# Fitting a nanobody to a mimivirus dioxygenase domain

The surface this nanobody covers combines β-strands, a tyrosine-rich loop and a helix bearing phenylalanine and arginine. It belongs to the Fe2OG dioxygenase domain of a putative prolyl 4-hydroxylase from Acanthamoeba polyphaga mimivirus.

Target sequence: NAEDLQVVRYLPNQYYNEHHDSCCDSSKQCSEFIERGGQRILTVLIYLNNEFSDGHTYFPNLNQKFKPKTGDALVFYPLANNSNKCHPYSLHAGMPVTSGEKWIANLWFRE

Starting nanobody: DVQLVESGGGLVQPGGSLRLSCAASGRIYSNDAMGWFRQAPGKEREFIGAIRIGGGLTYYAVSEKGRFTISRDNSKNTLYLQMNSLRPEDTAVYYCAASRGYDYFNSPDDMDYWGQGTLVTVSS

Predicted starting complex, target first:
């Protein structure tokens, strides 16, 4: 099942701290999210433009940054195989944009 | 424990512009999001866009093609929706809403707090 496409705008100095796309804690919010539609099992992160500086997607546990071309996507699995745990290598951040405007879209598939 | 009050609705001509405001009171955390939804007569409530309180990222429904801009005045705890190039099909009740964390705000079911709504009418 696919969620609706979520479009995101980063202005200069905007960022998104390290996070997982799936929820993997025991909070009420996480339980409610899972009850409504299951966990996020696949992320497709699409870069919608290139008119900005920096703004890479950073995977700290891989020590890798990515800035794909306009229209290309990063595809990754938020959950560890055969597990209800977040995949350690899926931890990622949106690095600060230093000039211009960054536009991306998230497409999430749920169980 | 969060209260949201919308204002700025009214009658506007096609092609015109309107800025809606949402005054928030109560405790708002950096992981929270605030957003705008609308509901036209006979339709389901639909997502327009949102802003994360920490970091300031803005999120938009694909359908708007840049006509709408979301911003927030941190000093006044006020969310804005700037609407340009308005069309008769934008006629709806516009709602401010807030969510506690997890980047889940594309659906009305994801929101924890709602305002009363403000009516926008775009005359034909």
């Amino acid at each position: 099942n696919a969620e609706d496409l979520q479009v995101v705008r980063y202005l200069p100095n905007q960022y998104y701290n390290e996070h997982h796309d799936s929820c993997c804690d025991s909070s009420k919010q996480c339980s409610e999210f899972i009850e409504r539609g299951g966990q996020r099992i696949l992320t497709v992160l699409i870069y919608l433009n290139n008119e900005f500086s920096d703004g890479h997607t950073y995977f700290p546990n891989l020590n890798q940054k990515f800035k794909p071309k306009t229209g290309d996507a990063l595809v990754f699995y938020p959950l560890a195989n055969n597990s209800n745990k977040c995949h350690p290598y899926s931890l990622h951040a949106g690095m600060p944009v230093t000039s211009g405007e960054k536009w991306i879209a998230n497409l999430w598939f749920r169980e | 424990d969060v209260q949201l009050v919308e204002s700025g609705g009214g009658l506007v001509q096609p092609g015109g512009s309107l800025r809606l405001s949402c005054a928030a009171s109560g405790r708002i955390y950096s992981n929270d999001a605030m957003g705008w939804f609308r509901q036209a007569p006979g339709k389901e409530r639909e997502f327009i866009g949102a802003i994360r309180i920490g970091g300031g990222l803005t999120y938009y429904a694909v359908s708007e093609k840049g006509r709408f801009t979301i911003s927030r005045d941190n000093s006044k705890n006020t969310l804005y929706l700037q609407m340009n190039s308005l069309r008769p099909e934008d006629t709806a009740v516009y709602y401010c809403a807030a969510s506690r964390g997890y980047d889940y705000f594309n659906s009305p079911d994801d929101m924890d707090y709602w305002g009363q709504g403000t009516l926008v009418t775009v005359s034909s």

The nanobody's CDR2 loop and adjoining framework pair with a target strand, while CDR3 reaches the helix. Both loops touch target Tyr16. Numbering is sequential along each chain, with no antibody scheme, and residues belong to the binder unless marked as the target's.

All structures and changes in binding described here are computed, and none has been checked by experiment. Each design is built from and compared with the baseline, the best sequence so far, beginning with the starting nanobody.

## Arg100→Thr + Tyr104→Val + Asn106→Arg

Arg100 grazes target Gln29, Tyr104 rests against target Phe33 and Arg40, and Asn106 hydrogen-bonds to the backbone of target Asp4. What happens when all three change?

The design ranks far worse and cannot be placed reliably on the target. Valine may be too short to cover the tyrosine's patch, though any of the mutations could be responsible.

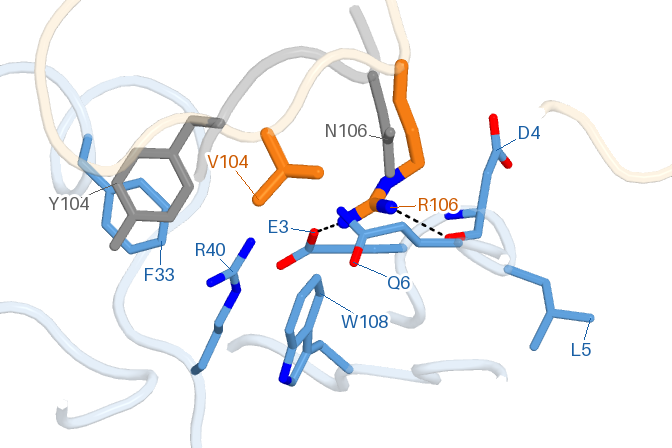
Asn106→Arg and Tyr104→Val, with old side chains gray, new ones orange, and target residues including Asp4, Phe33 and Arg40 blue. Each close-up shows one of several predicted models, with close polar atoms joined by dashes; a bond that most other predictions lack is treated as absent in the text.

## Thr58→Val + Tyr102→Lys + Phe105→Leu

Thr58 hydrogen-bonds to target Arg9, Tyr102 to target Asp25 and Ser27, and Phe105 brushes target Gln6. How does the nanobody fare with their replacements?

It is predicted to bind much worse, with no dependable binding geometry. Valine keeps threonine's shape but lacks its hydroxyl, so lost hydrogen bonding may contribute.

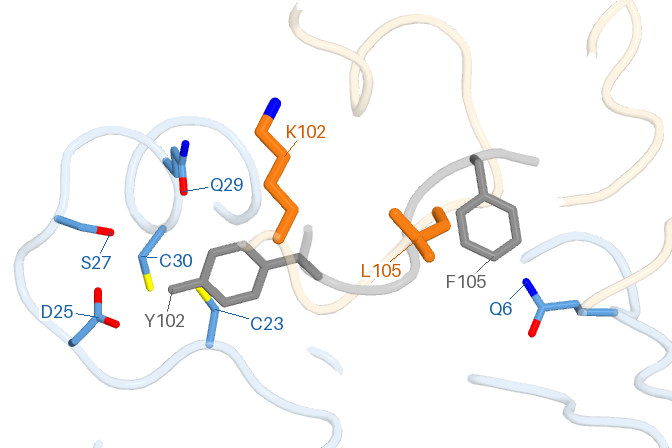
Tyr102→Lys and Phe105→Leu near target Gln6, Cys23, Asp25 and Ser27.

## Arg52→Ser + Asp103→Leu + Asn106→Thr

Arg52 and Asp103 both lie against target Tyr16, the aspartate also hydrogen-bonding to it, while Asn106 contacts target Asp4 and Gln6. What does changing them together do?

The calculation strongly disfavors it and leaves the new contacts uncertain. Shorter side chains at 52 and 106 might loosen two parts of the interface at once.

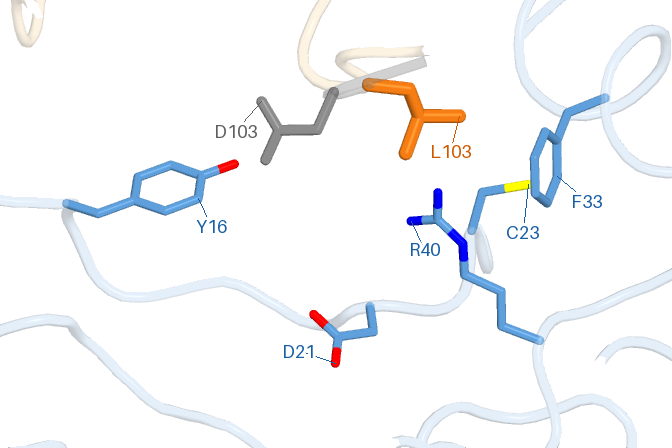
Asp103→Leu, overlaid on the baseline pose, with target Tyr16, Asp21, Cys23 and Phe33.

## Met34→Leu + Arg52→Ile + Ser99→Ala

Of these residues only Arg52, beside target Tyr16, touches the target consistently. How does the complex respond?

The mutations are predicted to destabilize it greatly, and no trustworthy pose emerges. Positions 34 and 99 may support the loops from within, but the contacts do not settle the cause.

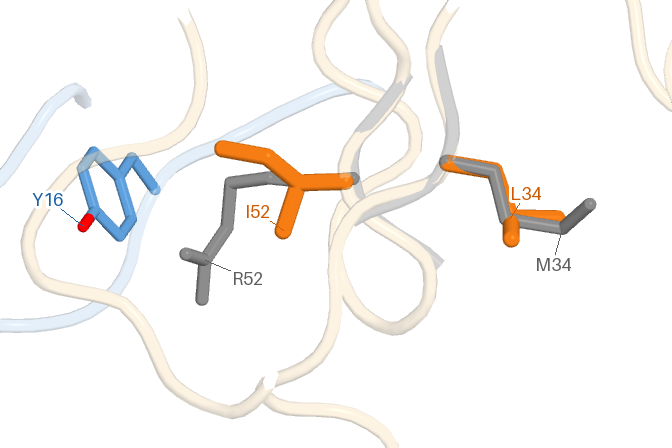
Arg52→Ile and Met34→Leu, overlaid on the baseline pose, with target Tyr16.

## Asn31→Asp + Leu57→Pro + Tyr104→Leu

Asn31 has no lasting contact, Leu57 nestles among target Val8, Tyr10, Tyr15 and Tyr16, and Tyr104 meets target Phe33 and Arg40. Where does this design rank?

It ranks worse, and its placement is unclear. Proline restricts the backbone and removes an amide hydrogen, which could disturb the neighboring strand pairing.

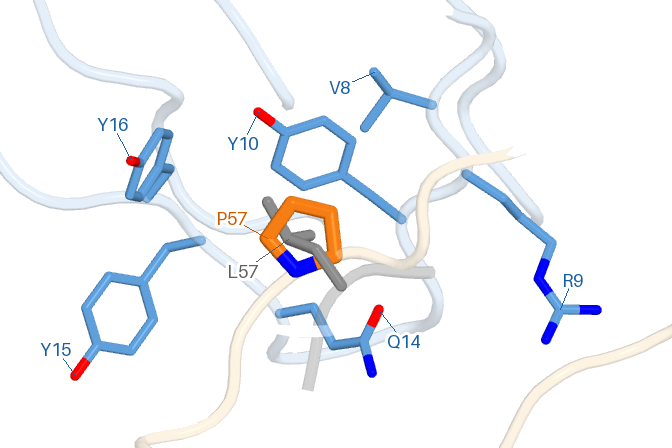
Leu57→Pro among target Val8, Tyr10, Tyr15 and Tyr16.

## Leu57→Met + Tyr59→Pro + Tyr102→Arg

Leu57 and Tyr59 both cover target Val8, while Tyr102 leans on target Cys23 and Gln29. What follows from two flexible side chains and a proline?

Predicted binding is worse, with no well-defined pose. Proline is a plausible cause, since position 59 lies between Thr58 and Tyr60, whose backbones pair with the target strand.

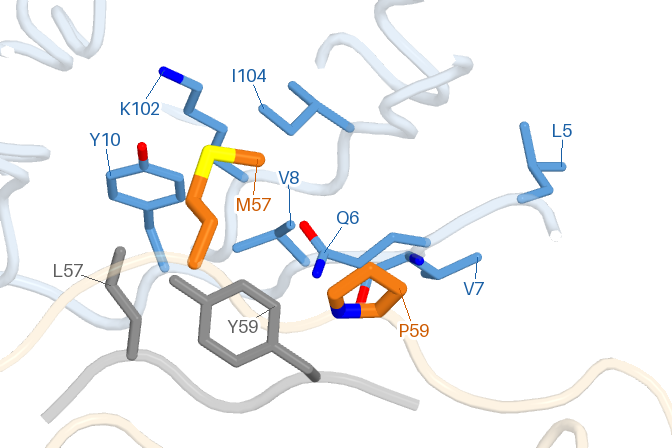
Leu57→Met and Tyr59→Pro, overlaid on the baseline pose, with target Gln6, Val8 and Tyr10.

## Gly56→Asp + Thr58→Tyr + Arg100→Leu

The backbones of Gly56 and Thr58 bond to target Gln14 and Arg9 respectively, and Arg100 only skims target Gln29. How does the calculation treat these mutations?

It disfavors them heavily and finds no reliable arrangement. Glycine allows backbone angles that other residues resist, so aspartate may strain CDR2, and tyrosine may crowd it.

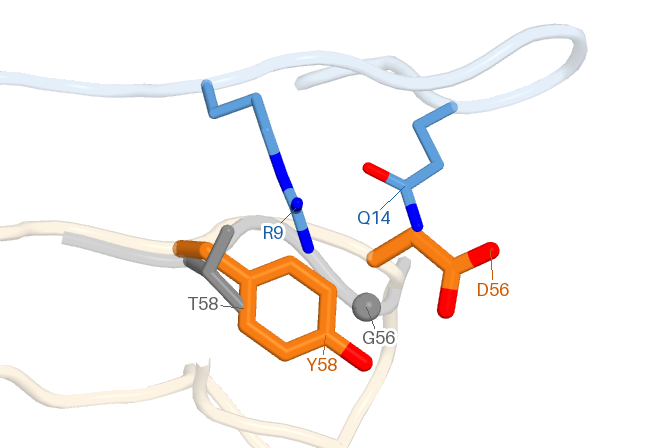
Thr58→Tyr and Gly56→Asp, overlaid on the baseline pose, with target Arg9 and Gln14.

## Asp103→Ile + Tyr104→Leu + Asn106→Phe

Asp103 and Asn106 hydrogen-bond to target Tyr16 and Asp4 respectively, and Tyr104 lies on target Phe33 and Arg40. What does a more hydrophobic CDR3 do?

This version ranks worse, and its contacts cannot be assigned with confidence. None of the new side chains can hydrogen-bond, and their packing may not make up the loss.

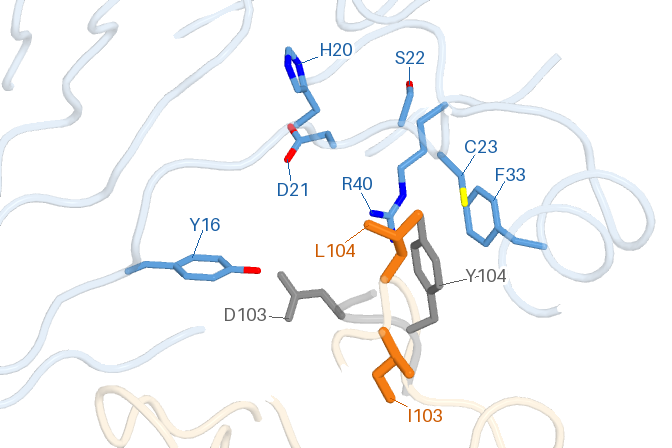
Tyr104→Leu and Asp103→Ile near target Tyr16, Asp21, Phe33 and Arg40.

## Thr58→Trp + Tyr59→Phe + Tyr102→Thr

Thr58 bonds to target Arg9, Tyr59 covers target Gln6 and Val8, and Tyr102 touches target Cys23 and Gln29. What comes of redistributing the aromatic rings?

The design is predicted to bind far worse and has no settled pose. Tryptophan may be too bulky beside the strand, although valine and tyrosine at 58 also accompany losses, hinting that threonine itself matters.

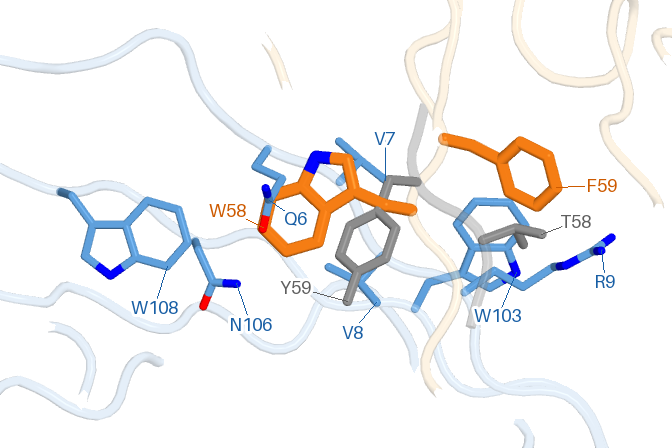
Thr58→Trp and Tyr59→Phe, overlaid on the baseline pose, with target Gln6, Val8 and Arg9.

## Thr58→Trp + Tyr59→Phe + Asn106→Tyr

What if the same two strand contacts change while Tyr102 stays and Asn106, the partner of target Asp4 and Gln6, is replaced?

This combination ranks far worse, again without a credible pose. Suspicion falls on the shared CDR2 mutations, but neither design isolates them.

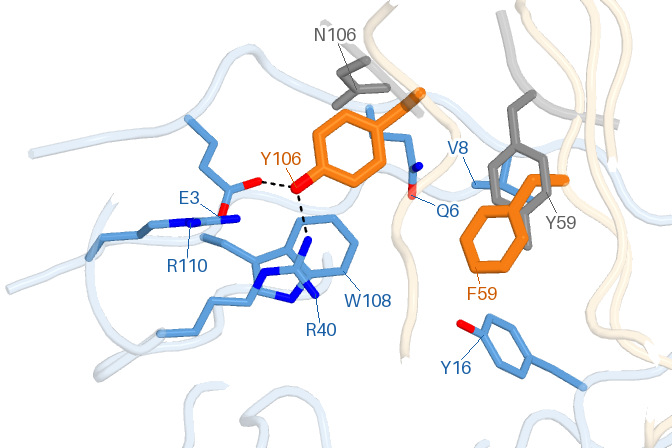
Asn106→Tyr and Tyr59→Phe near target Glu3, Gln6, Val8 and Trp108.

## Arg100→His + Tyr102→Ser + Phe105→Tyr

Arg100 and Phe105 touch the target only lightly, whereas Tyr102 engages target Cys23, Asp25, Ser27 and Gln29. How do their replacements compare?

They are strongly disfavored, and the new interface is uncertain. Serine keeps a hydroxyl but probably cannot reach tyrosine's partners. The starting nanobody remains the baseline.

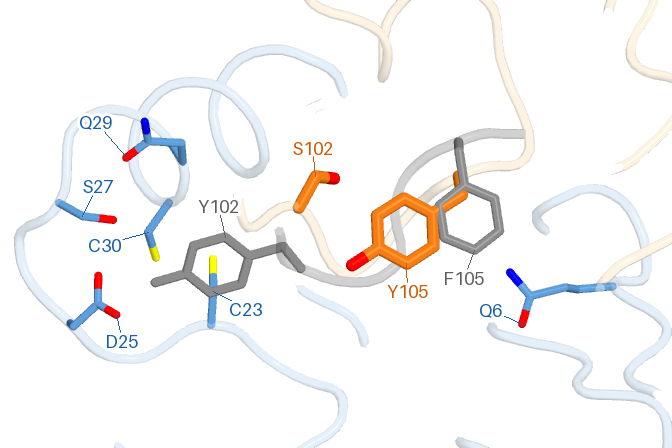
Tyr102→Ser and Phe105→Tyr, overlaid on the baseline pose, with target Gln6, Cys23, Asp25 and Gln29.

## Asp103→Leu + Tyr104→Leu + Phe105→Arg

Asp103 bonds to target Tyr16, Tyr104 sits against target Phe33 and Arg40, and Phe105 grazes target Gln6. What happens when this whole stretch changes?

The design ranks far better, and all three mutations enter the baseline. Leu103 now lies against target Asp21, Cys23 and Phe33. Leu104 contacts target Gln6, Tyr16 and Trp108, and its backbone hydrogen-bonds to target Arg40. Arg105 makes only glancing contacts.

The neighbors shift too. Tyr102 meets target His19 and bonds through its backbone to target Tyr16, while Gly55 pairs with the backbone of target Tyr15. Leu57 loses target Tyr15, and Tyr60 loses target Trp103.

CDR3 appears to settle into a new position, with nonpolar leucines covering the target's aromatic rings. Each leucine also occurs in designs that rank worse, so the gain probably depends on the combination.

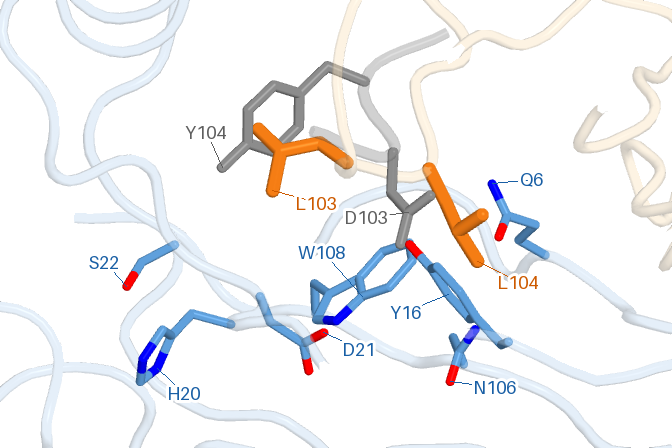
Tyr104→Leu and Asp103→Leu with target Gln6, Tyr16, Asp21 and Trp108.

## Leu57→Pro + Tyr102→Pro + Asn106→Thr

In the new baseline, Leu57 covers target Val8, Tyr10 and Tyr16, Tyr102 engages target Tyr16 and His19, and Asn106 brushes target Glu3 and Gln6. What do two prolines and a threonine do?

They are predicted to destabilize the complex severely. Pro57 keeps leucine's partners and Thr106 bonds to target Gln6, but Pro102 hardly reaches target Tyr16, and Leu104 loses target Gln6 and Tyr16. Poorer seating of CDR3 may explain the drop.

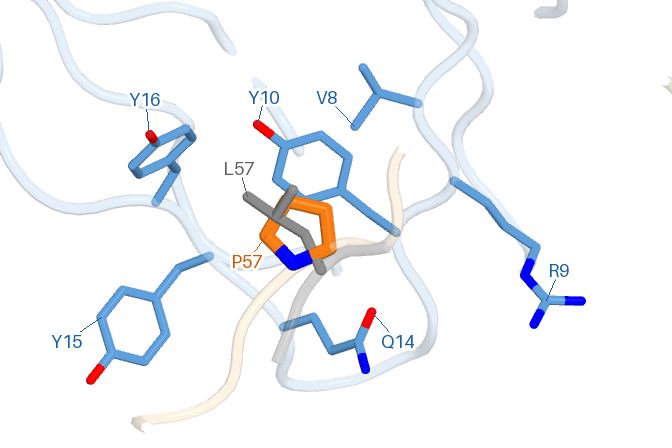
Leu57→Pro beside target Val8, Tyr10 and Tyr16.

## Asn31→Asp + Leu57→Pro + Tyr102→Pro

Leu57 and Tyr102, both touching target Tyr16, again become proline. What is the result when the third mutation falls on Asn31, which has no steady target partner?

The design ranks worse. Pro102 keeps the backbone bond to target Tyr16, and Asp31 just reaches target Asn17. Pro57 sits on target Tyr10 and Tyr15, giving up target Val8 and Tyr16, and Leu104 loses target Gln6. Reduced packing is a likely cost.

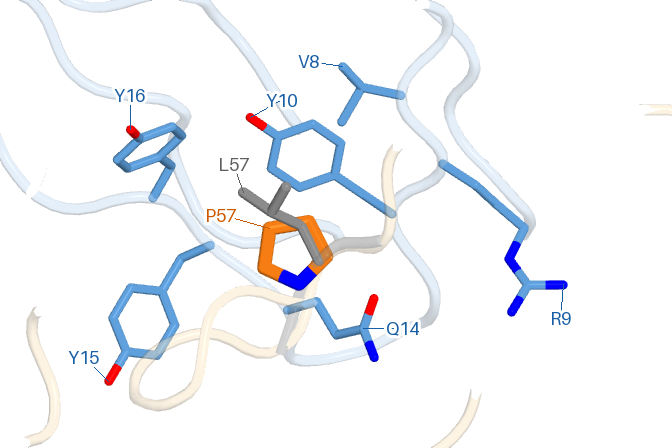
Leu57→Pro with target Val8, Tyr10, Tyr15 and Tyr16.

## Tyr102→Lys + Leu103→Ser + Arg105→Tyr

Tyr102 rests on target His19, Leu103 covers target Asp21, Cys23 and Phe33, and Arg105 skims the target helix. How does this CDR3 fare?

Predicted binding is much worse, and no dependable pose is found. Small, polar serine probably leaves the leucine's patch uncovered, though the other mutations may contribute.

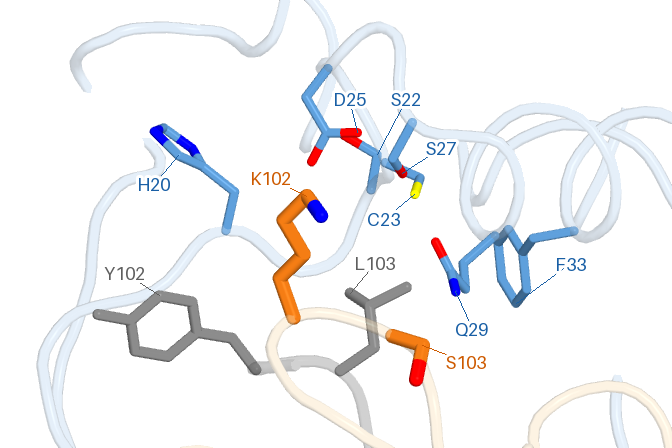
Leu103→Ser and Tyr102→Lys, overlaid on the baseline pose, with target His20, Cys23 and Phe33.

## Arg52→Ile + Leu57→Pro + Tyr102→Pro

Arg52, Leu57 and Tyr102 all contact target Tyr16. What happens when all three change around that ring?

The calculation strongly disfavors the design. Yet Ile52 still touches target Tyr16, Pro57 keeps leucine's partners, and Pro102 retains the backbone bond, though not the contact with target His19. The contacts do not explain so large a drop.

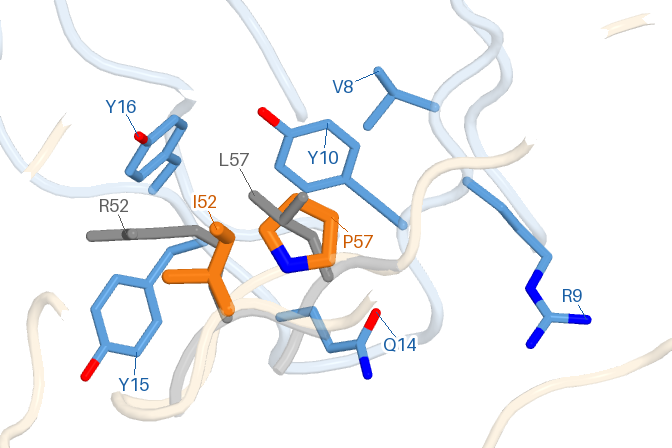
Leu57→Pro and Arg52→Ile near target Val8, Tyr10 and Tyr16.

## Ala33→Ser + Arg52→Tyr + Tyr102→Pro

Ala33 has no regular target contact, Arg52 lies against target Tyr16, and Tyr102 engages target Tyr16 and His19. Where does this combination rank?

It ranks better, and all three mutations are carried forward. Tyr52 keeps the contact with target Tyr16 and adds hydrogen bonds to target Asn17, including its backbone. Pro102 preserves both of tyrosine's interactions, while Ser33 finds no steady partner. Gly54 gains a backbone bond to target Tyr15, and Asn106 bonds to target Glu3 and Gln6. Leu104 loses target Trp108, and Asp110 loses its salt bridge to target Arg36.

Tyrosine may suit position 52 because it offers both a ring for packing and a hydroxyl for bonding, but its effect is not isolated. Pro102 is tolerated here, which suggests that Pro57 burdens the earlier double-proline designs.

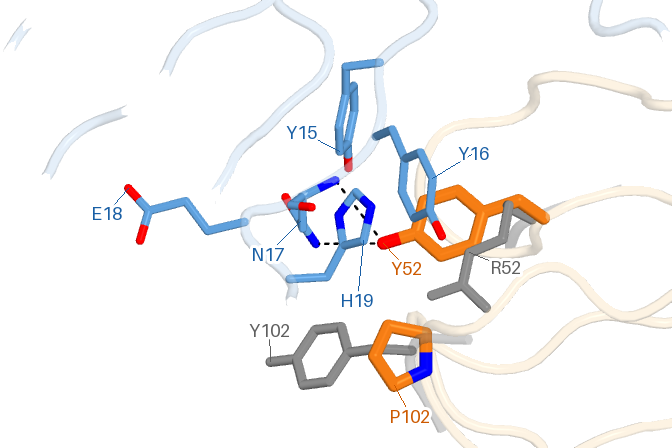
Tyr102→Pro and Arg52→Tyr with target Tyr16, Asn17 and His19.

## Tyr52→Asp + Tyr59→Gly + Arg105→His

Tyr52 engages target Tyr16 and Asn17, Tyr59 covers target Gln6 and Val8, and Arg105 lightly touches target Gln29, Phe33 and Arg40. What do smaller residues do here?

They are predicted to destabilize the complex greatly, leaving its geometry uncertain. Removing both rings probably sacrifices packing, and glycine may loosen the paired strand. The baseline is unchanged.

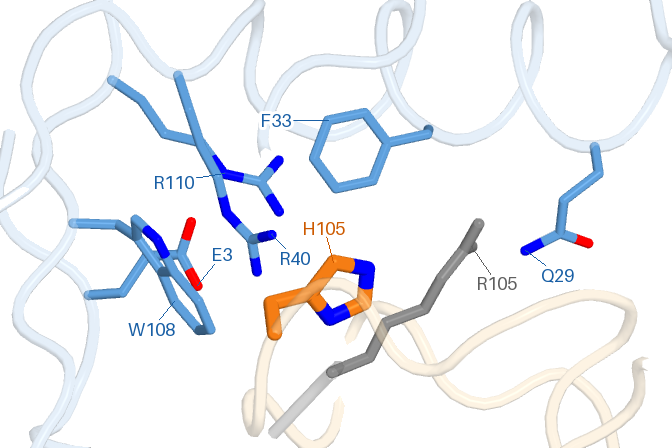
Arg105→His with target Gln29, Phe33 and Arg40.

## The final design and what the target favors

The best design carries Ala33→Ser + Arg52→Tyr + Tyr102→Pro + Asp103→Leu + Tyr104→Leu + Phe105→Arg. It ranks far better than the starting nanobody, and its interface is predicted with confidence.

Final sequence: DVQLVESGGGLVQPGGSLRLSCAASGRIYSNDSMGWFRQAPGKEREFIGAIYIGGGLTYYAVSEKGRFTISRDNSKNTLYLQMNSLRPEDTAVYYCAASRGPLLRNSPDDMDYWGQGTLVTVSS

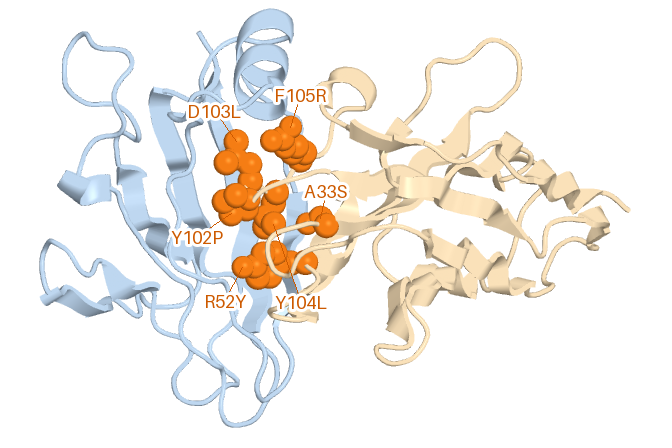
The final complex, with the target pale blue, the binder pale orange and side chains that differ from the start as orange spheres.

Because mutations always come in groups here, preferences at single positions are inferences. Along the target strand, the predictions favor keeping the backbone pairing of Thr58 and Tyr60 with target Arg9 and Val7, with aliphatic Leu57 and aromatic Tyr59 covering target Val8. Glycines 54 to 56 supply backbone bonds to target Gln14 and Tyr15, and a hydrogen-bonding aromatic at 52 suits target Tyr16 and Asn17.

In CDR3, they favor medium-sized hydrophobic side chains at 103 and 104, against target Phe33 and Tyr16, accompanied by Arg105. Position 102 can then be tyrosine or proline, bonding through its backbone to target Tyr16. Polar residues complete the interface: Asn106 meets target Glu3 and Gln6, Asp109 meets target Arg36, and Asp110 forms a salt bridge with target Arg110.

The predictions disfavor designs that put proline at 57 or 59, remove the ring at 59, shrink Leu103 to serine, or replace Thr58 or Asn106.